# A nanobody against the Rhodococcus UPF0102 protein BFN03_05655

Target sequence: MAARYLTEAGMEIIDRNWRSRYGEVDLIAVEGDWLVFIEVKTRRGLRFGTPAEAVTFSKQRRIRLLAVEWLRDCGRHWSRVRFDVVAIVVGHGPRPQIEHVRDAF

Starting nanobody, numbered sequentially rather than by an antibody scheme: QVQLQESGGGLVQAGGSLRLSCTTSGLTFSGYVLSWFRQAPGEEREFVGAIYVLLRVTDYADSVKGRFTISRDNAKNTFYLQMNSLKTEDTAVYYCAAQPLTIPLGSRDGIYWGQGTQVTVSS

Predicted starting complex, target first:
Amino acid sequence: MAARYLTEAGMEIIDRNWRSRYGEVDLIAVEGDWLVFIEVKTRRGLRFGTPAEAVTFSKQRRIRLLAVEWLRDCGRHWSRVRFDVVAIVVGHGPRPQIEHVRDAF
Amino acid sequence: QVQLQESGGGLVQAGGSLRLSCTTSGLTFSGYVLSWFRQAPGEEREFVGAIYVLLRVTDYADSVKGRFTISRDNAKNTFYLQMNSLKTEDTAVYYCAAQPLTIPLGSRDGIYWGQGTQVTVSS
Repeated sequence: MAARYLTEAGMEIIDRNWRSRYGEVDLIAVEGDWLVFIEVKTRRGLRFGTPAEAVTFSKQRRIRLLAVEWLRDCGRHWSRVRFDVVAIVVGHGPRPQIEHVRDAF
Repeated sequence: QVQLQESGGGLVQAGGSLRLSCTTSGLTFSGYVLSWFRQAPGEEREFVGAIYVLLRVTDYADSVKGRFTISRDNAKNTFYLQMNSLKTEDTAVYYCAAQPLTIPLGSRDGIYWGQGTQVTVSS
């Protein structure tokens, strides 16, 4: 769901569910010159248009440390790194609502 | 080309504070992991803490968490180790280091080291 949405928006998904000692990153993508680490959040309910919930400071730190490890494992130079959130709201009508917050943290 | 020089070491009483400086040349901080290590006599060099500049995150050895803080001043090409609540077991030669962020995990290749500065914590 999220990966298809982002691909249609022009992002190239280069890794999924990448794991290390700090946990897991849901999606890793390229958009232009940006390397993007993406947290996917799923919500159920009838509320529509709700902004994506903030990622806790603890989780932000873990994701940043995961990114360090991914970058070292990848062996390629990146000068622009970004952290995004994709929020998916399901259970409201036939189509889920998707919000993509660029540079969320 | 890349050079690092520590300063600010000295003698301090337990419970006291000290700030170490690492002056750099030949590098742009955003491409590097900037770190501090220490070595007590007869022991292996141990990790103290690092700042991953591009990712905006710091990490510290458990033994110094909450007491030591790494910071940087890009304009002065200098990064720092603020050491608070010092203990006698913190006595060591402290080394600053810089490693390109793109070096594979677990590699020690491409690490640039300073010459070290002595920190002595008396009781």

The site on the target comprised a helical stretch from Arg61 to Arg72, strand residues Val81 and Phe83, and loop residues including Arg21, Tyr22 and Gly75 to Ser79. All structures and effects on binding here were computed, not measured. Each round modified the template, the best design so far, and was compared with it.

## The target helix and the binder loops facing it

Round 1 paired V57T in CDR2 with T102I in CDR3 and was expected to reduce affinity sharply. Binder Val57 had rested against target Arg64 and Leu65, and Thr102 against target His77. The variant had no reliable pose. Threonine may have made a greasy contact too polar, although isoleucine's extra bulk could also have mattered.

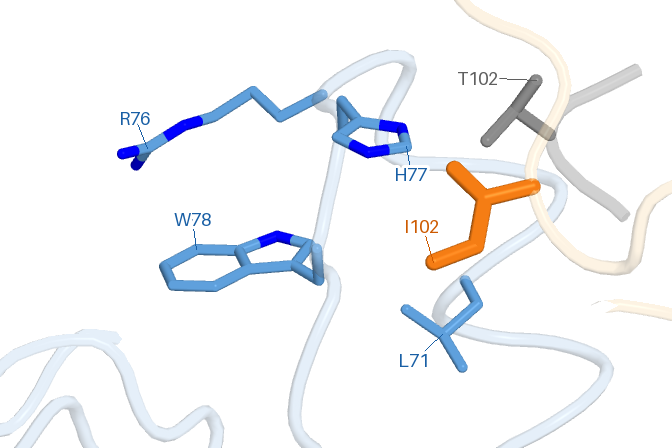
T102I near target Arg76, His77 and Trp78, with the old side chain gray, the new one orange and target residues blue. Dashes in these pictures mark polar contacts in a single prediction; a bond that most other predictions lack is treated as absent in the text.

In round 2, L55I and T102S brought a large expected loss of affinity. Binder Leu55 had nestled among target Ala67, Val68, Leu71, Val81 and Phe83, its backbone hydrogen-bonding to Arg64. No dependable complex emerged. Isoleucine branches closer to the backbone and might have fitted this pocket poorly, while serine removed a methyl group beside target His77.

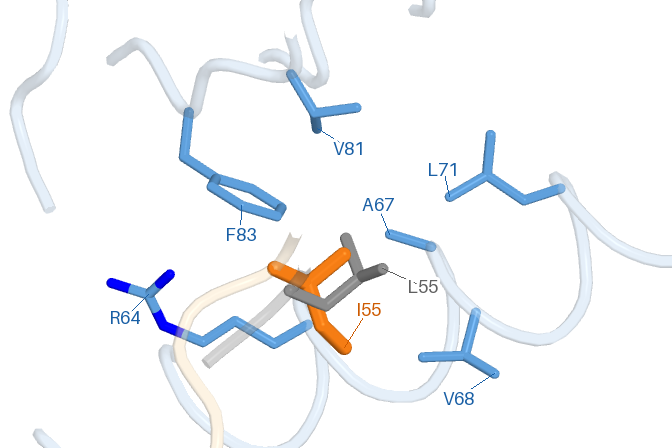
L55I among target Ala67, Val68, Leu71, Val81 and Phe83.

Round 3 tried Y52F and R56F, both in CDR2, and predicted affinity fell steeply. Binder Tyr52 had leaned on target Val68, while Arg56 sat near the similarly charged target Arg64. Removing that repulsion looked attractive, yet the variant could not be placed with confidence, and the old contacts did not explain why.

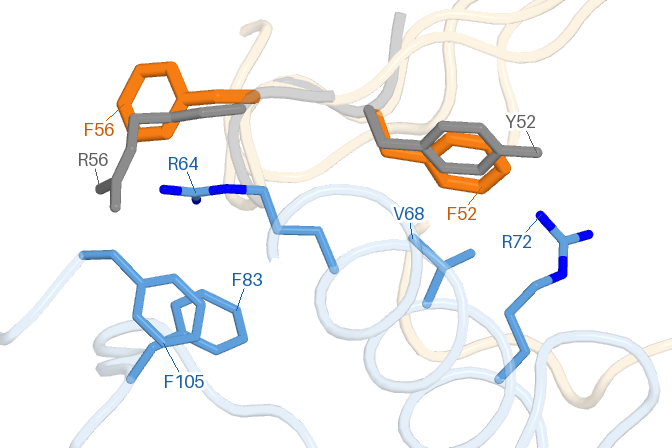
R56F and Y52F near target Arg64, Val68 and Arg72.

Y52S with P104R, in round 4, was also expected to weaken binding greatly. Serine removed the ring that had met target Val68, and arginine put positive charge where CDR3's Pro104 had grazed target Arg72. Either could explain the lack of a credible pose.

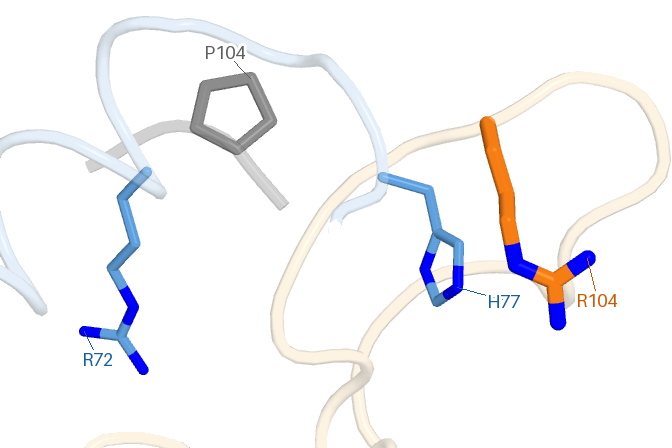
P104R laid onto the earlier pose, near target Arg72 and His77.

Round 5 combined Y52F with D59G in CDR2, for another large predicted drop in affinity. Binder Asp59 had formed a salt bridge with target Arg61, which glycine could not supply, and phenylalanine again lacked the tyrosine hydroxyl. The binding mode became uncertain.

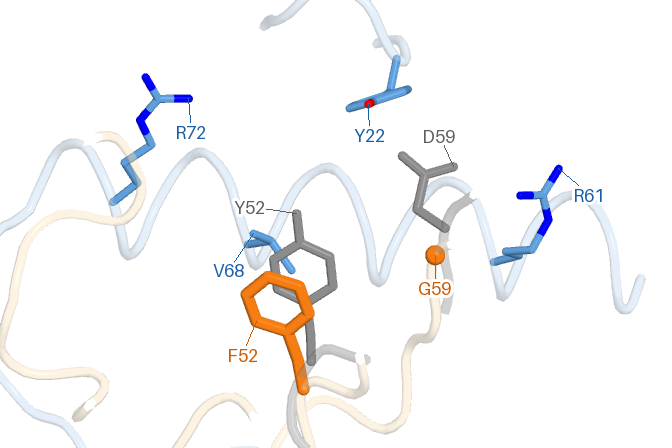
Y52F and D59G with target Tyr22, Arg61, Val68 and Arg72.

## The His77 loop and the edges of the helix

Round 6 introduced G31N in CDR1 with T102S and was expected to enhance affinity. Binder Gly31 had made no consistent contact, whereas Asn31 hydrogen-bonded to target His77. Ser102 gave up threonine's contact with that histidine, while binder Leu101 gained packing against target Leu71 and a backbone hydrogen bond to Arg72. This variant became the template. Since T102S was tolerated here, L55I looked the likelier culprit in round 2.

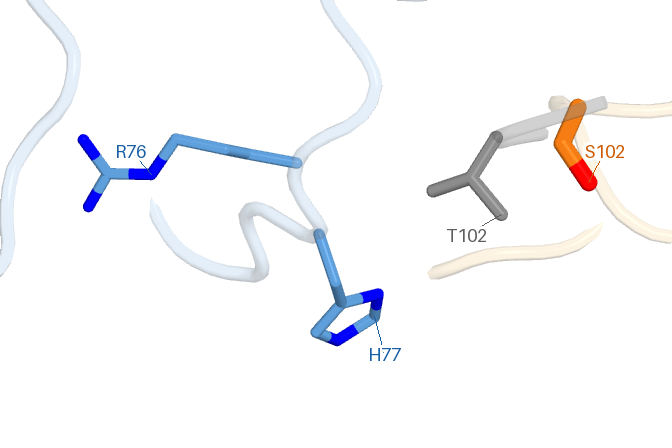
T102S beside target Arg76 and His77.

D59A and S102D, in round 7, were predicted to cost a great deal of affinity. Alanine could replace neither binder Asp59's salt bridge with target Arg61 nor its hydrogen bond to Tyr22. Ser102 had no regular partner to lose, but aspartate added a charge. No trustworthy pose remained.

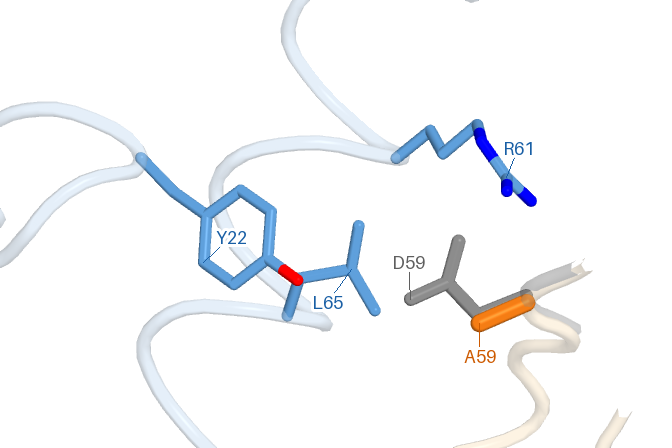
D59A near target Tyr22, Arg61 and Leu65.

Round 8 made V57D and, in CDR3, I103Q, with much lower affinity expected. Binder Ile103 had only brushed target Arg72, whereas Val57 had packed against Arg64 and Leu65. The complex was poorly defined. Aspartate might seem suited to a neighboring arginine, but together with round 1, this suggested that position 57 preferred a nonpolar group.

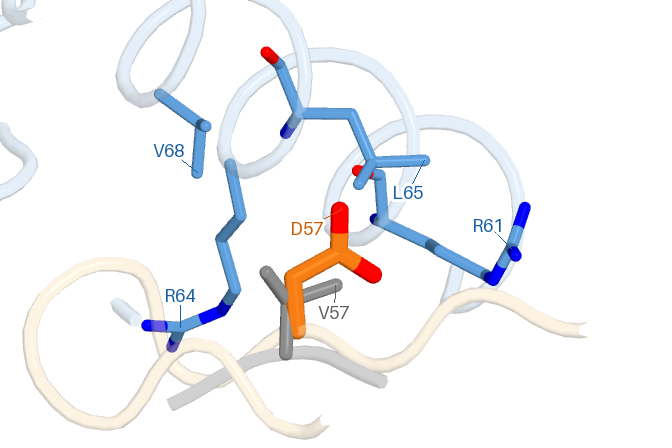
V57D laid onto the earlier pose, among target Arg61, Arg64, Leu65 and Val68.

For round 9, N31L with L54F in CDR2, the prediction was far weaker binding. Leucine could not keep binder Asn31's hydrogen bond to target His77, and phenylalanine may have been too large where Leu54 met target Ser79 and Val81. No convincing pose was found.

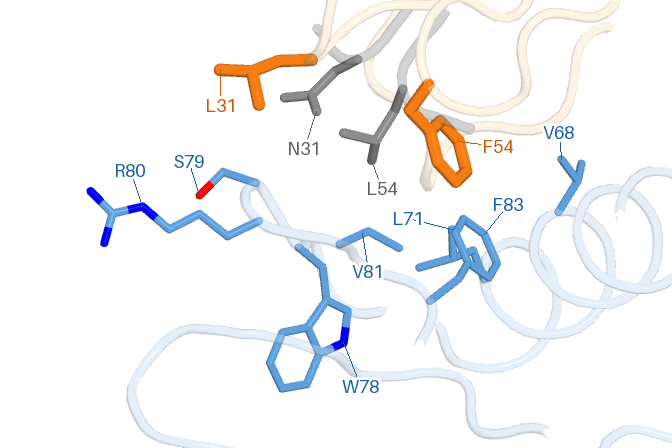
L54F and N31L, shown with target Trp78, Ser79 and Val81.

Round 10 brought V33N in CDR1 and T58I in CDR2, which together were expected to enhance affinity and gave the new template. Neither valine nor asparagine at binder position 33 touched the target consistently, and Ile58 kept threonine's backbone hydrogen bond to target Arg61. The effect seemed indirect, because the pose shifted. Binder Tyr52 gained a hydrogen bond to target Arg72, and Asp59 moved its salt bridge from target Arg61 to Arg21. Binder Leu101 exchanged its contacts with target Leu71 and Arg72 for a backbone hydrogen bond to His77.

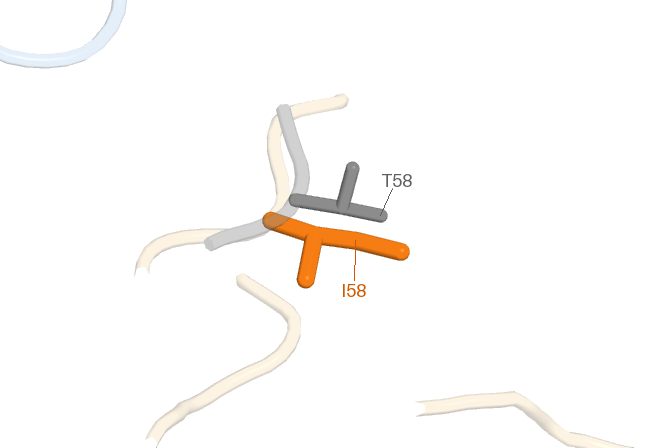
T58I, with no target residue close enough to be drawn.

## The hydrophobic pocket and its surroundings

Y52W and L55R, in round 11, were expected to reduce affinity severely. Tryptophan lacked the hydroxyl with which binder Tyr52 could bond to target Arg72. Arginine brought charge to Leu55's nonpolar pocket, close to target Arg64, a plausible reason why no reliable pose resulted.

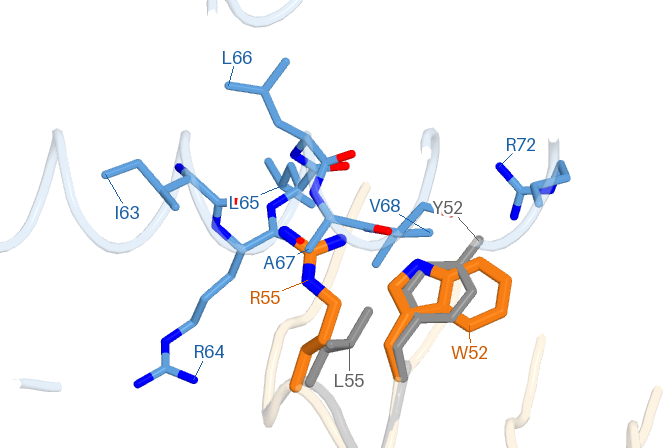
L55R and Y52W laid onto the earlier pose, near target Arg64, Val68 and Arg72.

Round 12 placed L101Q and P104S in CDR3, and expected affinity declined. Binder Gln101 lost leucine's backbone hydrogen bond to target His77 and merely skimmed Trp78. Pro104 had lain against target Gly75, Arg76 and His77, which serine touched only lightly. Proline's rigid ring may have helped hold the two loops together.

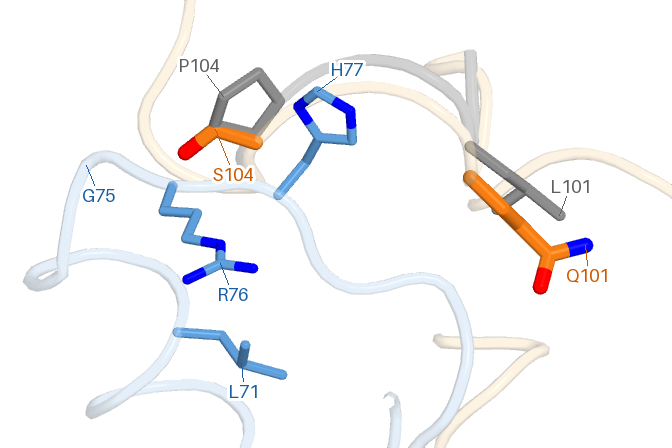
P104S and L101Q beside target Leu71, Gly75, Arg76 and His77.

In round 13, L55I with I58P gave a large predicted loss of affinity. Isoleucine again changed the shape offered to the pocket. Proline, which has no amide hydrogen and restricts the backbone, may have disturbed binder position 58's hydrogen bond to target Arg61. The variant had no well-defined placement.

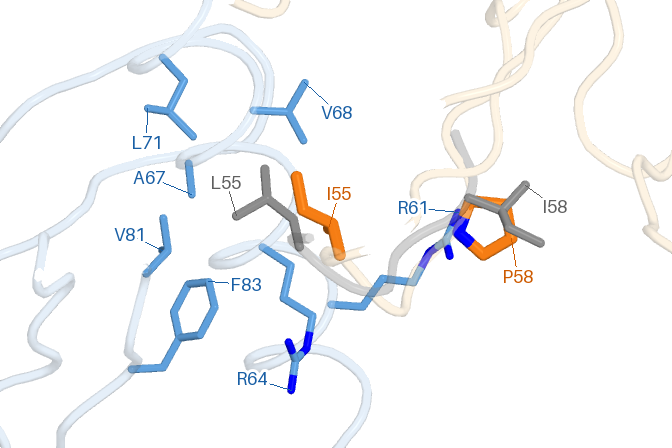
L55I and I58P laid onto the earlier pose, with target Arg61, Arg64, Val68 and Phe83.

Round 14 tested L55W with S102D, and binding was expected to be much weaker. Tryptophan was probably too bulky for the space binder Leu55 filled between the target's helix and strand. However, Asp102, replacing a serine that grazed target His77, had also accompanied the loss of a credible pose in round 7, so the cause stayed ambiguous.

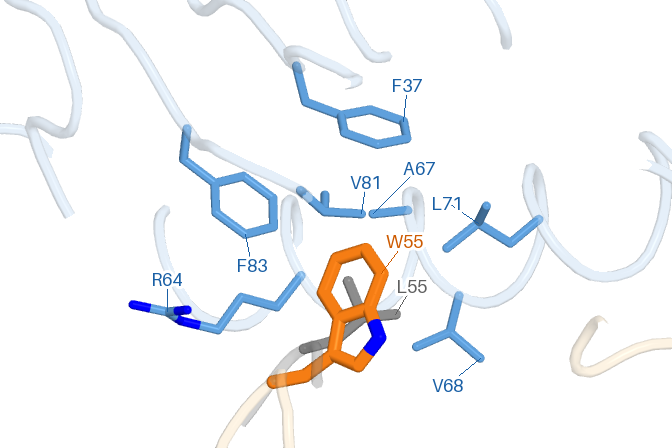
L55W among target Ala67, Val68, Leu71, Val81 and Phe83.

## CDR3 and CDR2 beside the target's arginines

S102L and G106Y, both in CDR3, were expected to reduce affinity heavily in round 15. Binder Leu102 packed against target His77 more fully than serine had, but Tyr106 found no lasting partner where glycine had brushed Arg72. Binder Leu101 lost its hydrogen bond to target His77, and Pro104 its packing against Gly75 and Arg76. The added bulk seemed to unseat the loop.

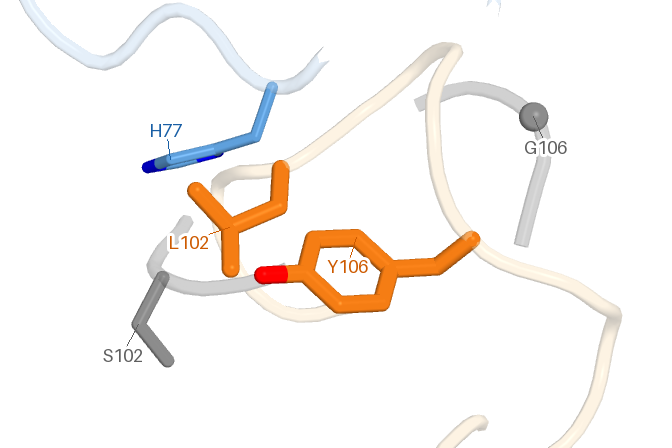
G106Y and S102L with target His77, the old binder laid onto the new pose.

Round 16 used S102T and G106F and lowered predicted affinity. Binder Thr102 gained a backbone hydrogen bond to target His77, and Phe106 settled against Val68 and Arg72. Yet target Arg72 lost its hydrogen bond with binder Tyr52 and its packing with Leu105. The new ring apparently displaced more useful contacts than it made.

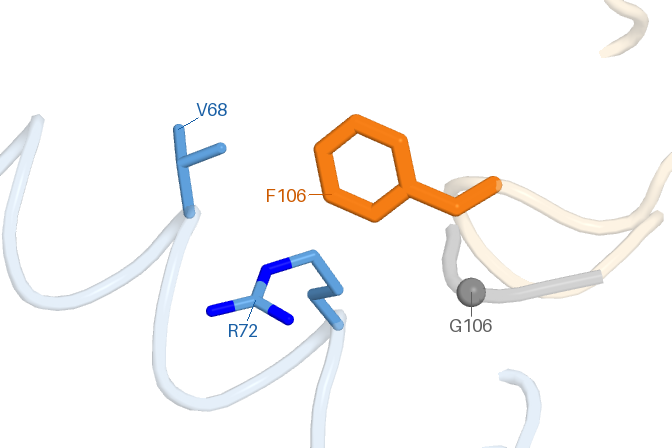
G106F against target Val68 and Arg72.

With I58E and D59V, round 17 was expected to reduce affinity. Binder Glu58 kept the backbone hydrogen bond to target Arg61 but added no salt bridge, and Val57 gained packing there. Val59 only grazed target Tyr22 and Leu65, where aspartate had hydrogen-bonded and packed, respectively. The salt bridge to Arg21 also disappeared, which probably contributed to the decline.

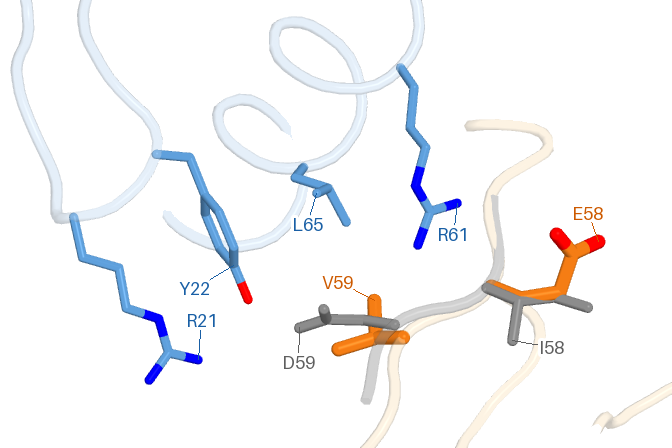
D59V and I58E near target Arg21, Tyr22, Arg61 and Leu65.

## What the target wanted from a binder

The best design was the round 10 template, carrying G31N, V33N, T58I and T102S: QVQLQESGGGLVQAGGSLRLSCTTSGLTFSNYNLSWFRQAPGEEREFVGAIYVLLRVIDYADSVKGRFTISRDNAKNTFYLQMNSLKTEDTAVYYCAAQPLSIPLGSRDGIYWGQGTQVTVSS

Its expected affinity was far above that of the start, although the modelled interface was only moderately confident.

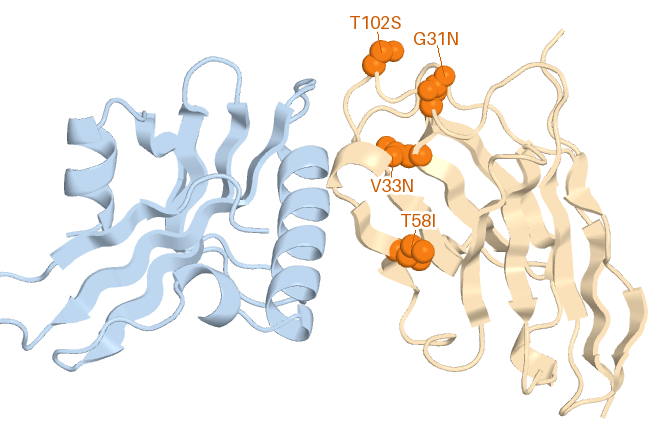
The final complex, with the target pale blue, the binder pale orange and the changed side chains as orange spheres.

Because replacements came in pairs, each positional preference remained an inference. The predictions favored a CDR2 core with leucine at 55, filling the pocket from target Ala67 to Phe83, flanked by nonpolar Leu54 and Val57. They also favored residues that both packed and made polar bonds: Tyr52 at target Val68 and Arg72, and Asp59 at target Arg21, Tyr22 and Leu65. Binder position 58 held target Arg61 through its backbone.

In CDR3, the predictions favored Leu101 and Pro104 against the target's His77 loop, Leu105 against the helix, and small residues at 102 and 106. They argued against reshaping or charging Leu55, making Val57 polar, removing the acid at 59, or adding CDR3 bulk that disturbed existing contacts.